The starting design is a 64-residue, three-helix minibinder set against a VCBS repeat-containing protein from Nitrospirota, possibly just one domain of it. Every structure and binding outcome here is computed, with nothing measured.

Target: MLRTFFLLSMPWLCLSACINTEPPSNPFREPVNYAVGESPSHMVVADLNADAAVDIIIANSQDNNISILFGKNDGSFPNIRTLKTGRQPRWVVAGDFNEDQKIDLGVVNNGGDNIVILLNQGGGNFLKSMRIKTKRSPQSATVNDFNGDGHLDIAIVSRFDYLLILLGDGSGRFKRKKEIDTGAIPTDIISGDFNGNGLIDLLTANNGTPSSDLLFFWGKGDGNFVEGTHYRTGMNPLAVITADFNKDSYPDLLAVNGMGDSLTLFVSNAEGKGFEKVSDFGADGGPTSVIAHDFNGDTLLDLVVTNTRSSNISYLTGKKDGRFNHPPLNLYTGKAPFYVVTGDFNQDGRMDIAVTNNNEASLSVLLAKNADF

Starting binder: DKQFEVFELINEMFKLIKKGNPKDFDKIKKLYKVAKDIIKTHGGFNPFILEDLEYFKEYLKKKK

A model of the two together, with the target as the first chain:
């Protein structure tokens, strides 16, 4: 007798309850696509021209430029500029680096081993003010005040295991600190107060063997860091986000494991002093990016995941315990979606999404539905 | 499994390049060729992996 026969049958008695899981309703309108440069990857949202409309900035790695899409409050992006920045831009950060109340940009050029600072001269017209050498293959960056001096600083990870801190002086200039070692082959870095002590910390996603991890660097409040704990992920973590997924007021962690075809959820312990892995789950093939927001209005955080290998995005609704419902709703936006961001692009109070399609030169904008989600 | 093989090859190449021993150049070149062949025949690798491969290609051109 073959065991496979039992697994292939639909037993009338047992499986009727299991058949009752359906994907969630689609909270988004049909995608609207915009032409951008080749191999669009990371993007950031900001108001670059002080018109209160959200703008989108995209790194086009194969074209050695960025696209700047200036929003209209109707959710459209009719004005698109292109700006050369350096070789193979991978990451963009935004902040008011010279304290003139205009949003400036930092563009991480992976192929050029640098970051370029672009100062906003008004109306989203940028002046290249600094080109700062990094270690080889810079990949991701985060902006915060790491030394408590009130000026924005930048932390950058390089694929050759380096963490570089750039201390801002409020003029749009930065002083390089001596680089420190991070985990092996980092892909992502985020910043925040992860242990509740009021000081800004760092968290890197690392691609070491035999295991990949998230690695903490605890801030000392002076721009120096102490290597902290690490948490094992699935294979090839490409992104990490923080949010309070289980509504206990402590930020949790979600890692995206690209080659592991999974996401890993870590919840903070009851005192907010550490994390425990509570779930590994899938969306679809080759996930690369994730964003969390309450897209269906039930006060629980939901996910949108870009699945680059399967060429779709997955929408997963949240549960009260911080886990997620399955199956996901899978949506097509374009070839090899790579990165996702949120924004209120039409000013209706609901968060919309934008997705880069890396294997075509396009951005998809999906506005939230106006109805009951 | 082919994803894991490429992952290990990429890790080894980063490790060797970081150490900077000139005697490892031919070993890095062999690892690159194996990874490139796997990626070409199996497909489905994410852009981070493809960018790493391009980085190694440029590294090998420099002839140190």
């Amino acid at each position: 007798m073959l065991r496979t026969f039992f697994l292939l049958s639909m037993p009338w008695l047992c499986l009727s309850a299991c058949i009752n899981t359906e994907p969630p309703s689609n909270p988004f309108r049909e995608p609207v696509n915009y032409a951008v440069g080749e191999s669009p990857s990371h993007m950031v949202v900001a108001d670059l021209n002080a018109d209160a409309a959200v703008d989108i900035i995209i790194a086009n790695s194969q074209d050695n430029n960025i696209s700047i899409l200036f929003g209209k409050n109707d959710g459209s992006f009719p004005n698109i500029r292109t700006l050369k920045t350096g070789r193979q831009p991978r990451w963009v950060v935004a902040g008011d680096f010279n304290e003139d109340q205009k949003i400036d940009l930092g563009v991480v050029n992976n192929g050029g081993d640098n970051i370029v600072i672009l100062l906003n001269q008004g109306g989203g017209n940028f002046l290249k003010s600094m080109r700062i050498k990094t270690k080889r293959s810079p990949q991701s960056a985060t902006v915060n005040d790491f030394n408590g001096d009130g000026h924005l600083d930048i932390a950058i990870v390089s694929r050759f295991d380096y963490l570089l801190i750039l201390l801002g002086d409020g003029s749009g200039r930065f002083k390089r600190k001596k680089e420190i070692d991070t985990g092996a082959i980092p892909t992502d870095i985020i910043s925040g107060d992860f242990n509740g002590n009021g000081l800004i910390d760092l968290l890197t996603a690392n691609n070491g063997t035999p295991s990949s991890d998230l690695l903490f660097f605890w801030g000392k409040g002076d721009g120096n860091f102490v290597e902290g704990t690490h948490y094992r992920t699935g294979m090839n973590p490409l992104a990490v986000i923080t949010a309070d997924f289980n509504k206990d007021s402590y930020p949790d962690l979600l890692a995206v494991n690209g080659m592991g075809d999974s996401l890993t959820l870590f919840v903070s312990n009851a005192e907010g002093k550490g994390f425990e892995k509570v779930s590994d789950f899938g969306a679809d093939g080759g996930p690369t990016s994730v964003i969390a927001h309450d897209f269906n209005g039930d006060t629980l955080l939901d996910l949108v995941v870009t699945n680059t290998r399967s060429s779709n995005i997955s929408y997963l609704t949240g549960k009260k315990d911080g886990r997620f419902n399955h199956p996901p709703l899978n949506l097509y936006t374009g070839k090899a979606p790579f990165y996702v961001v949120t924004g209120d692009f039409n000013q209706d109070g609901r968060m919309d999404i934008a997705v880069t399609n890396n294997n075509e030169a396009s951005l998809s904008v999906l506005l939230a539905k106006n109805a009951d989600f | 499994d082919k994803q894991f093989e490429v992952f290990e090859l990429i890790n080894e190449m980063f490790k060797l390049i970081k150490k900077g021993n000139p005697k490892d150049f031919d070993k890095i070149k062999k690892l690159y060729k194996v990874a490139k062949d796997i990626i070409k025949t199996h497909g489905g690798f994410n852009p981070f992996i493809l960018e790493d491969l391009e980085y190694f290609k440029e590294y090998l051109k420099k002839k140190k």

Along binder helix 1, F7 lies against the target's N207, M235 and M259, F14 covers target R159, F160 and I185, and K18 pairs with target D161. The binder's loop residue N46 hydrogen-bonds to target N236. On helix 3, F48 sits among target R90, Q139, T187, L238 and F338, while E51 and D52 form salt bridges to target R90 and R159. Each round modifies the template, meaning the best design so far.

Round 1 is F14V/F45W, and predicted binding is reduced. V14 touches the same target residues as the phenylalanine, but probably covers them less fully. In the loop, W45 loses a marginal contact with target M259, and neighbouring N46 loses its hydrogen bond. Either swap could be responsible.

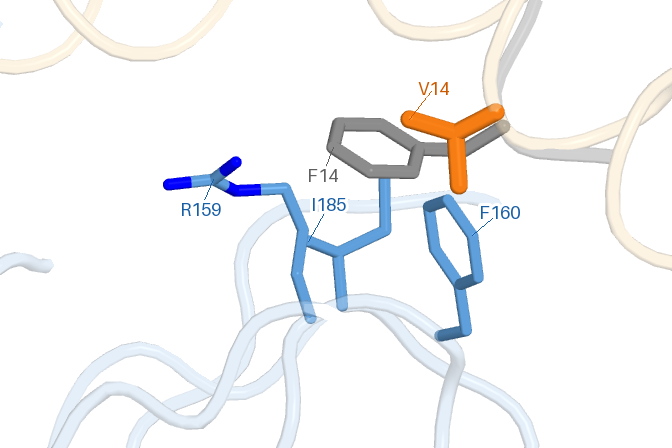
F14V by target R159, F160 and I185, with the old side chain gray, the new one orange and target residues blue. Each close-up shows one of several predicted models, with close polar atoms joined by dashes; a bond that most other predictions lack is treated as absent in the text.

With F48L/D52W in round 2, predicted affinity falls sharply. L48 keeps only target L238 and F338 from the ring's contacts. W52 rests against target R159 but cannot pair with its charge, and N46's hydrogen bond goes too. Putting bulk in place of a salt bridge is a plausible cost.

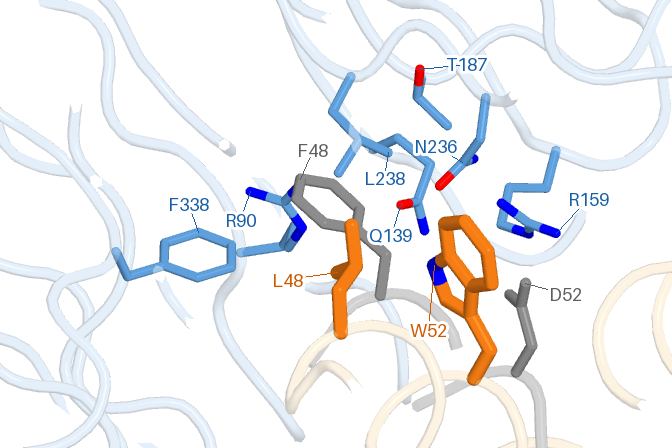
F48L/D52W amid target R90, Q139, R159, L238 and F338.

Round 3, K18R/N46R, comes out far behind in the prediction. The model cannot place this binder reliably, so there are no new contacts to read. K18R conserves the charge, which makes me suspect N46R more: a long cation replaces the small amide that bonded to target N236.

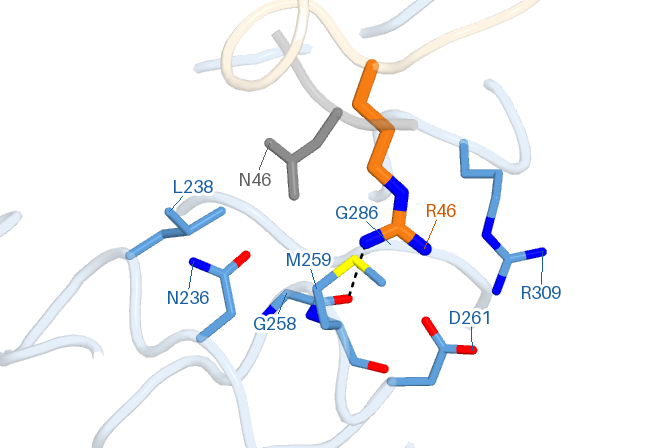
N46R with target N236, L238, M259 and R309.

For E51L/Y55G in round 4, predicted binding is weaker. L51 lies against target Q88, R90 and N110 but gives up the salt bridge. G55 loses the tyrosine's contacts with target R136, S137 and F160, and glycine may also loosen helix 3.

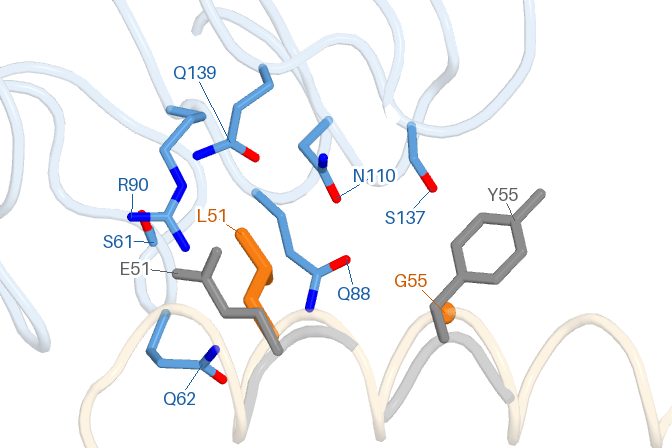
E51L/Y55G near target Q88, R90, N110 and S137.

Round 5 tries F7N/Y55E, leaving predicted binding essentially unchanged. N7 hydrogen-bonds to target N207 and still touches both methionines. E55 pairs with target R136 and bonds to S137. Polar bonds seem able to compensate for the lost rings, but the starting design remains the template.

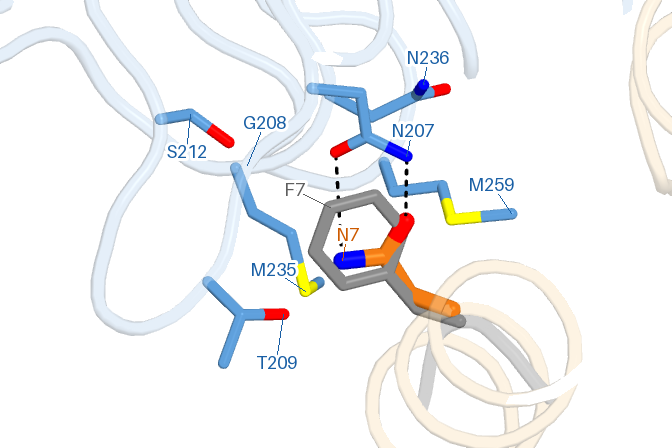
F7N among target N207, T209, M235 and M259.

Q3L/E51P, in round 6, makes predicted binding much weaker. Position 3 shifts from target M259 to R309, and P51 touches target R90 without the salt bridge. Proline lacks a backbone NH and may distort the early part of helix 3, which would fit the loss of N46's hydrogen bond nearby.

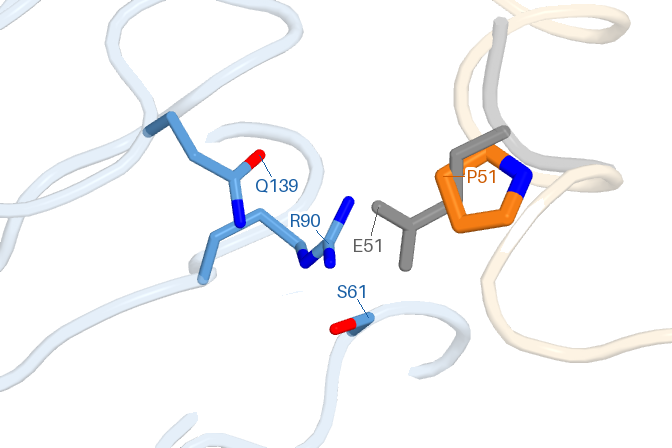
E51P beside target S61, R90 and Q139.

Round 7 brings F48Q/E51Q, which comes out ahead in the prediction. Q48 hydrogen-bonds to target Q139 while lying against R159, T187 and L238. Q51 exchanges the salt bridge for hydrogen bonds to target R90 and Q139. This largely polar patch may suit amides, which both donate and accept hydrogen bonds, though the gain belongs to the pair. This design becomes the template.

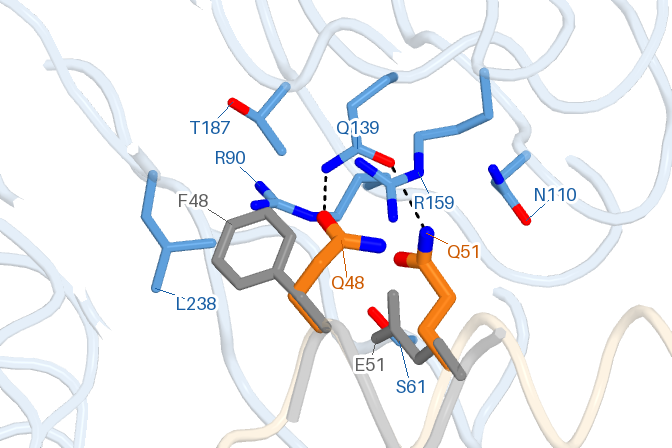
F48Q/E51Q with target R90, N110, Q139, R159 and L238.

In round 8, F14L/Q48E, predicted affinity falls steeply. E48 gains a salt bridge to target R159 but loses the bond to Q139. Since the binder's D52 already pairs with that arginine, another acid may crowd negative charge into a sheltered spot. L14 keeps the phenylalanine's partners, although it may fit them less well, and binder N11 loses its backbone bond to target N207.

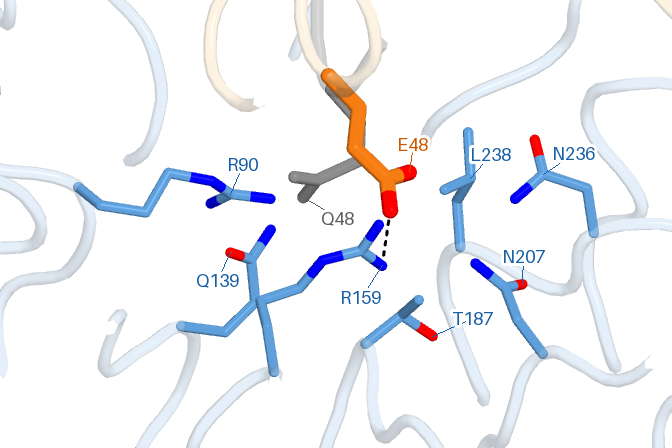
Q48E near target Q139, R159, T187 and L238.

Predicted binding holds level with F7N/K15R in round 9. N7 again bonds to target N207, and binder N11 rearranges its hydrogen bonds along the same loop. Neither lysine nor arginine at 15 makes steady contact. The template stays as it is.

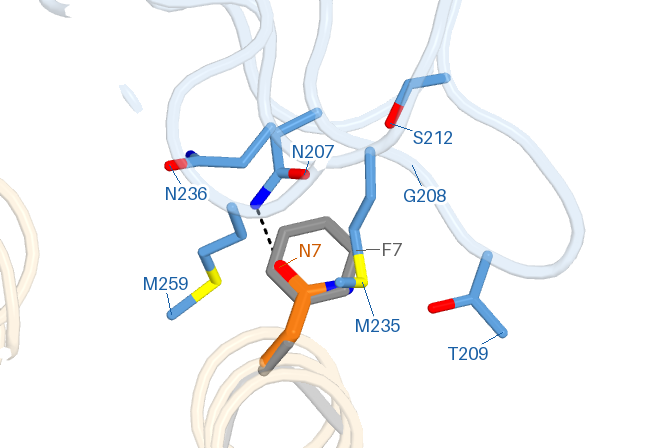
F7N beside target N207, G208, T209 and M259.

Round 10 tests F7L/K18V, and predicted binding is reduced. L7 retains most of the ring's contacts but drops target N236. V18 touches target F160 and D161 with no charge to offer the aspartate. That missing salt bridge is a likely contributor, although binder N11 and Q51 lose hydrogen bonds as well.

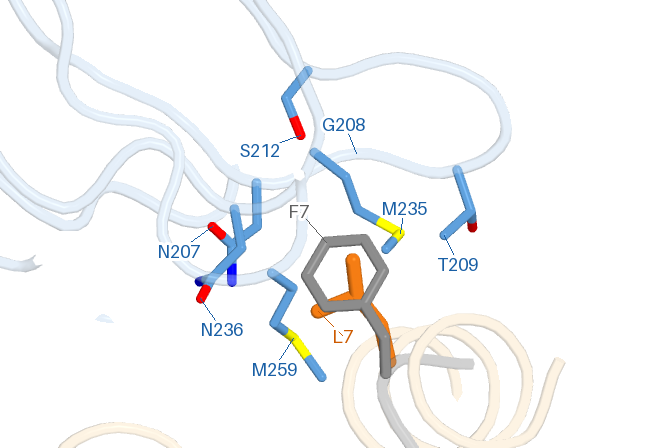
F7L with target N207, M235, N236 and M259.

F14N/E58A, round 11, lands far behind in the prediction. N14 no longer reaches target R159 and puts a small polar group against hydrophobic F160 and I185. Hydrogen bonds from binder N11 and N46 also disappear. Position 58 only grazes target R87 before and after, so F14N looks the likelier cause.

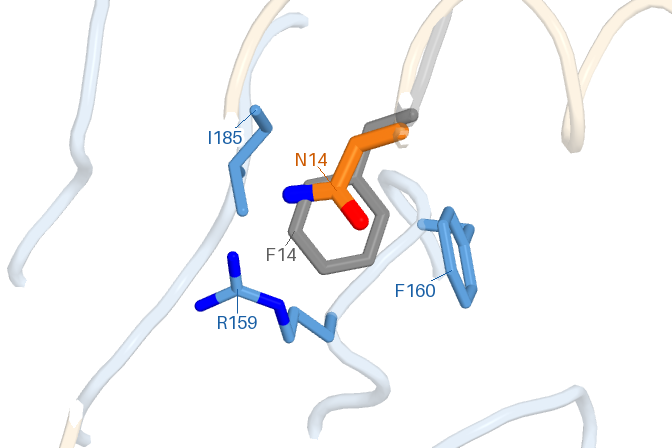
F14N facing target R159, F160 and I185.

With F4R/Y55R in round 12, predicted binding is improved. R4 lies against target M235, as the phenylalanine did. In the template, Y55 hydrogen-bonds to target D113; R55 makes this a salt bridge and also bonds to target S137 and the backbone of N110. Elsewhere, binder K18 picks up target D181, while Q48 loses its bond to target Q139 and Q51 its bond to target R90. The contacts make R55 an appealing explanation, but it is not tested alone. Both swaps join the template.

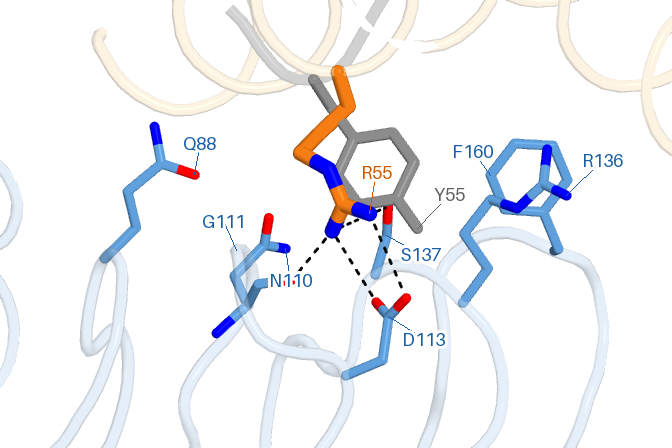
Y55R amid target N110, G111, D113 and S137.

Round 13, K15R/Y59F, leaves predicted affinity about where it was. K15 only brushes target T209, and R15 has no steady partner. Position 59 skims target R136 with or without its hydroxyl. These conservative swaps at the rim are not kept.

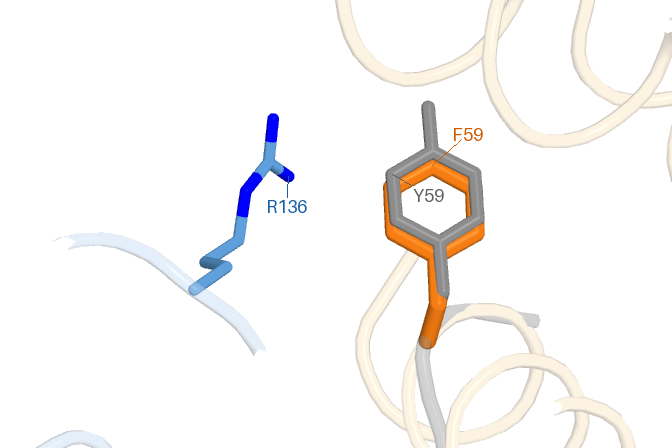
Y59F next to target R136.

For F7N/K33N in round 14, predicted binding is effectively unchanged, and so is the template. Once more N7 trades some of the ring's packing for a hydrogen bond to target N207. Position 33, on helix 2, has no steady target contact in either form.

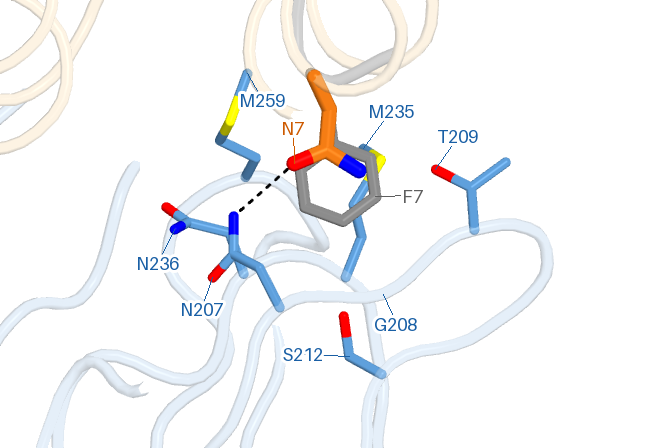
F7N near target N207, M235, N236 and M259.

Round 15 is E54D/R55V, which roughly ties the template in the prediction and is not adopted. Position 54 stays at the fringe by target Q88. V55 gives up the arginine's salt bridge and hydrogen bonds and rests on target F160 instead. The contacts do not readily explain why this costs so little, and it cautions against crediting round 12 to R55 alone.

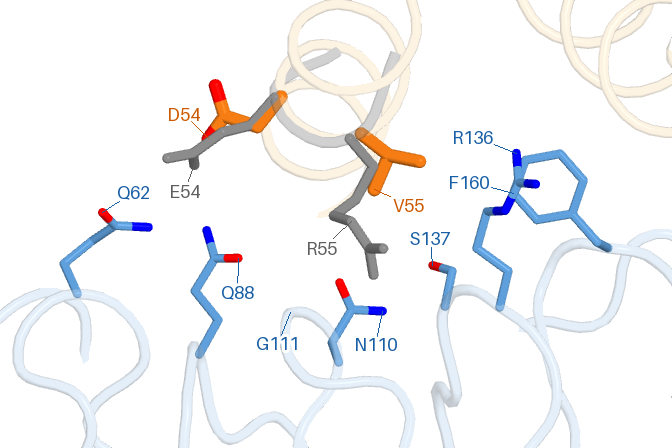
E54D/R55V with target Q88, N110, S137 and F160.

R4N/R55K in round 16 also leaves predicted binding about the same. N4 still touches target M235. K55 preserves the salt bridge to target D113 and the bond to the N110 backbone, so lysine appears to do much the same job as arginine. Neither swap is carried forward.

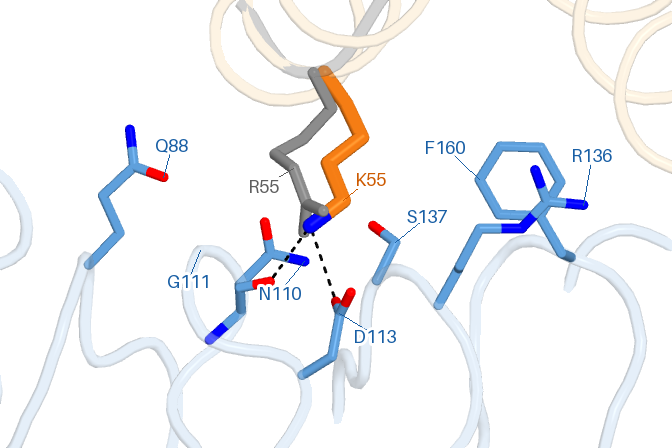
R55K by target N110, D113 and S137.

The best design overall is the round 12 template, F4R/F48Q/E51Q/Y55R relative to the start. Its predicted binding is much stronger than the starting design's, and its interface is modelled with confidence.

Final binder: DKQREVFELINEMFKLIKKGNPKDFDKIKKLYKVAKDIIKTHGGFNPQILQDLERFKEYLKKKK

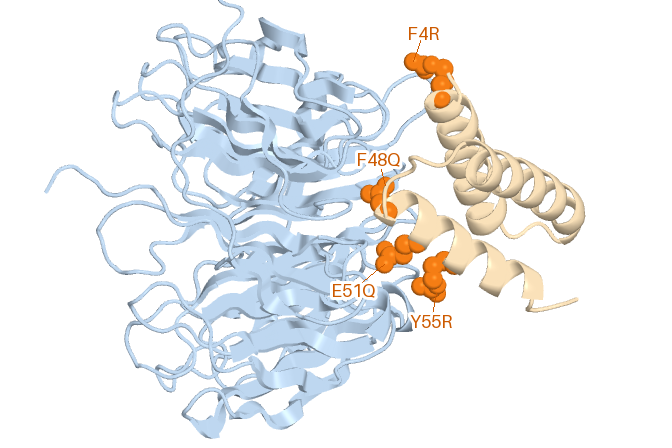
The final complex, with the target pale blue, the binder pale orange and side chains that differ from the start as orange spheres.

What the predictions favor against this target is a hydrophobic anchor on helix 1 and a polar face on helix 3, bearing in mind that every swap is tested with a partner. Keep phenylalanine at binder position 14 over target R159, F160 and I185, since every design with a smaller residue there falls behind. Keep lysine at 18 for target D161 and D181, and aspartate at 52 for target R159. Preserve binder N46 and its bond to target N236, along with P47 against target F338. Glutamines are favored at 48 and 51, where the final model has Q48 bonding to target R159 and N236, and Q51 to target N110.

There is more freedom elsewhere. Binder position 7 takes phenylalanine or an asparagine that bonds to target N207, and position 4 needs no aromatic ring. Position 55 can pair arginine or lysine with target D113, but also tolerates glutamate or valine. The predictions argue for caution with glycine or proline within helix 3, an acid at 48, and hydrophobic replacements for the polar partners at 18, 51 and 52.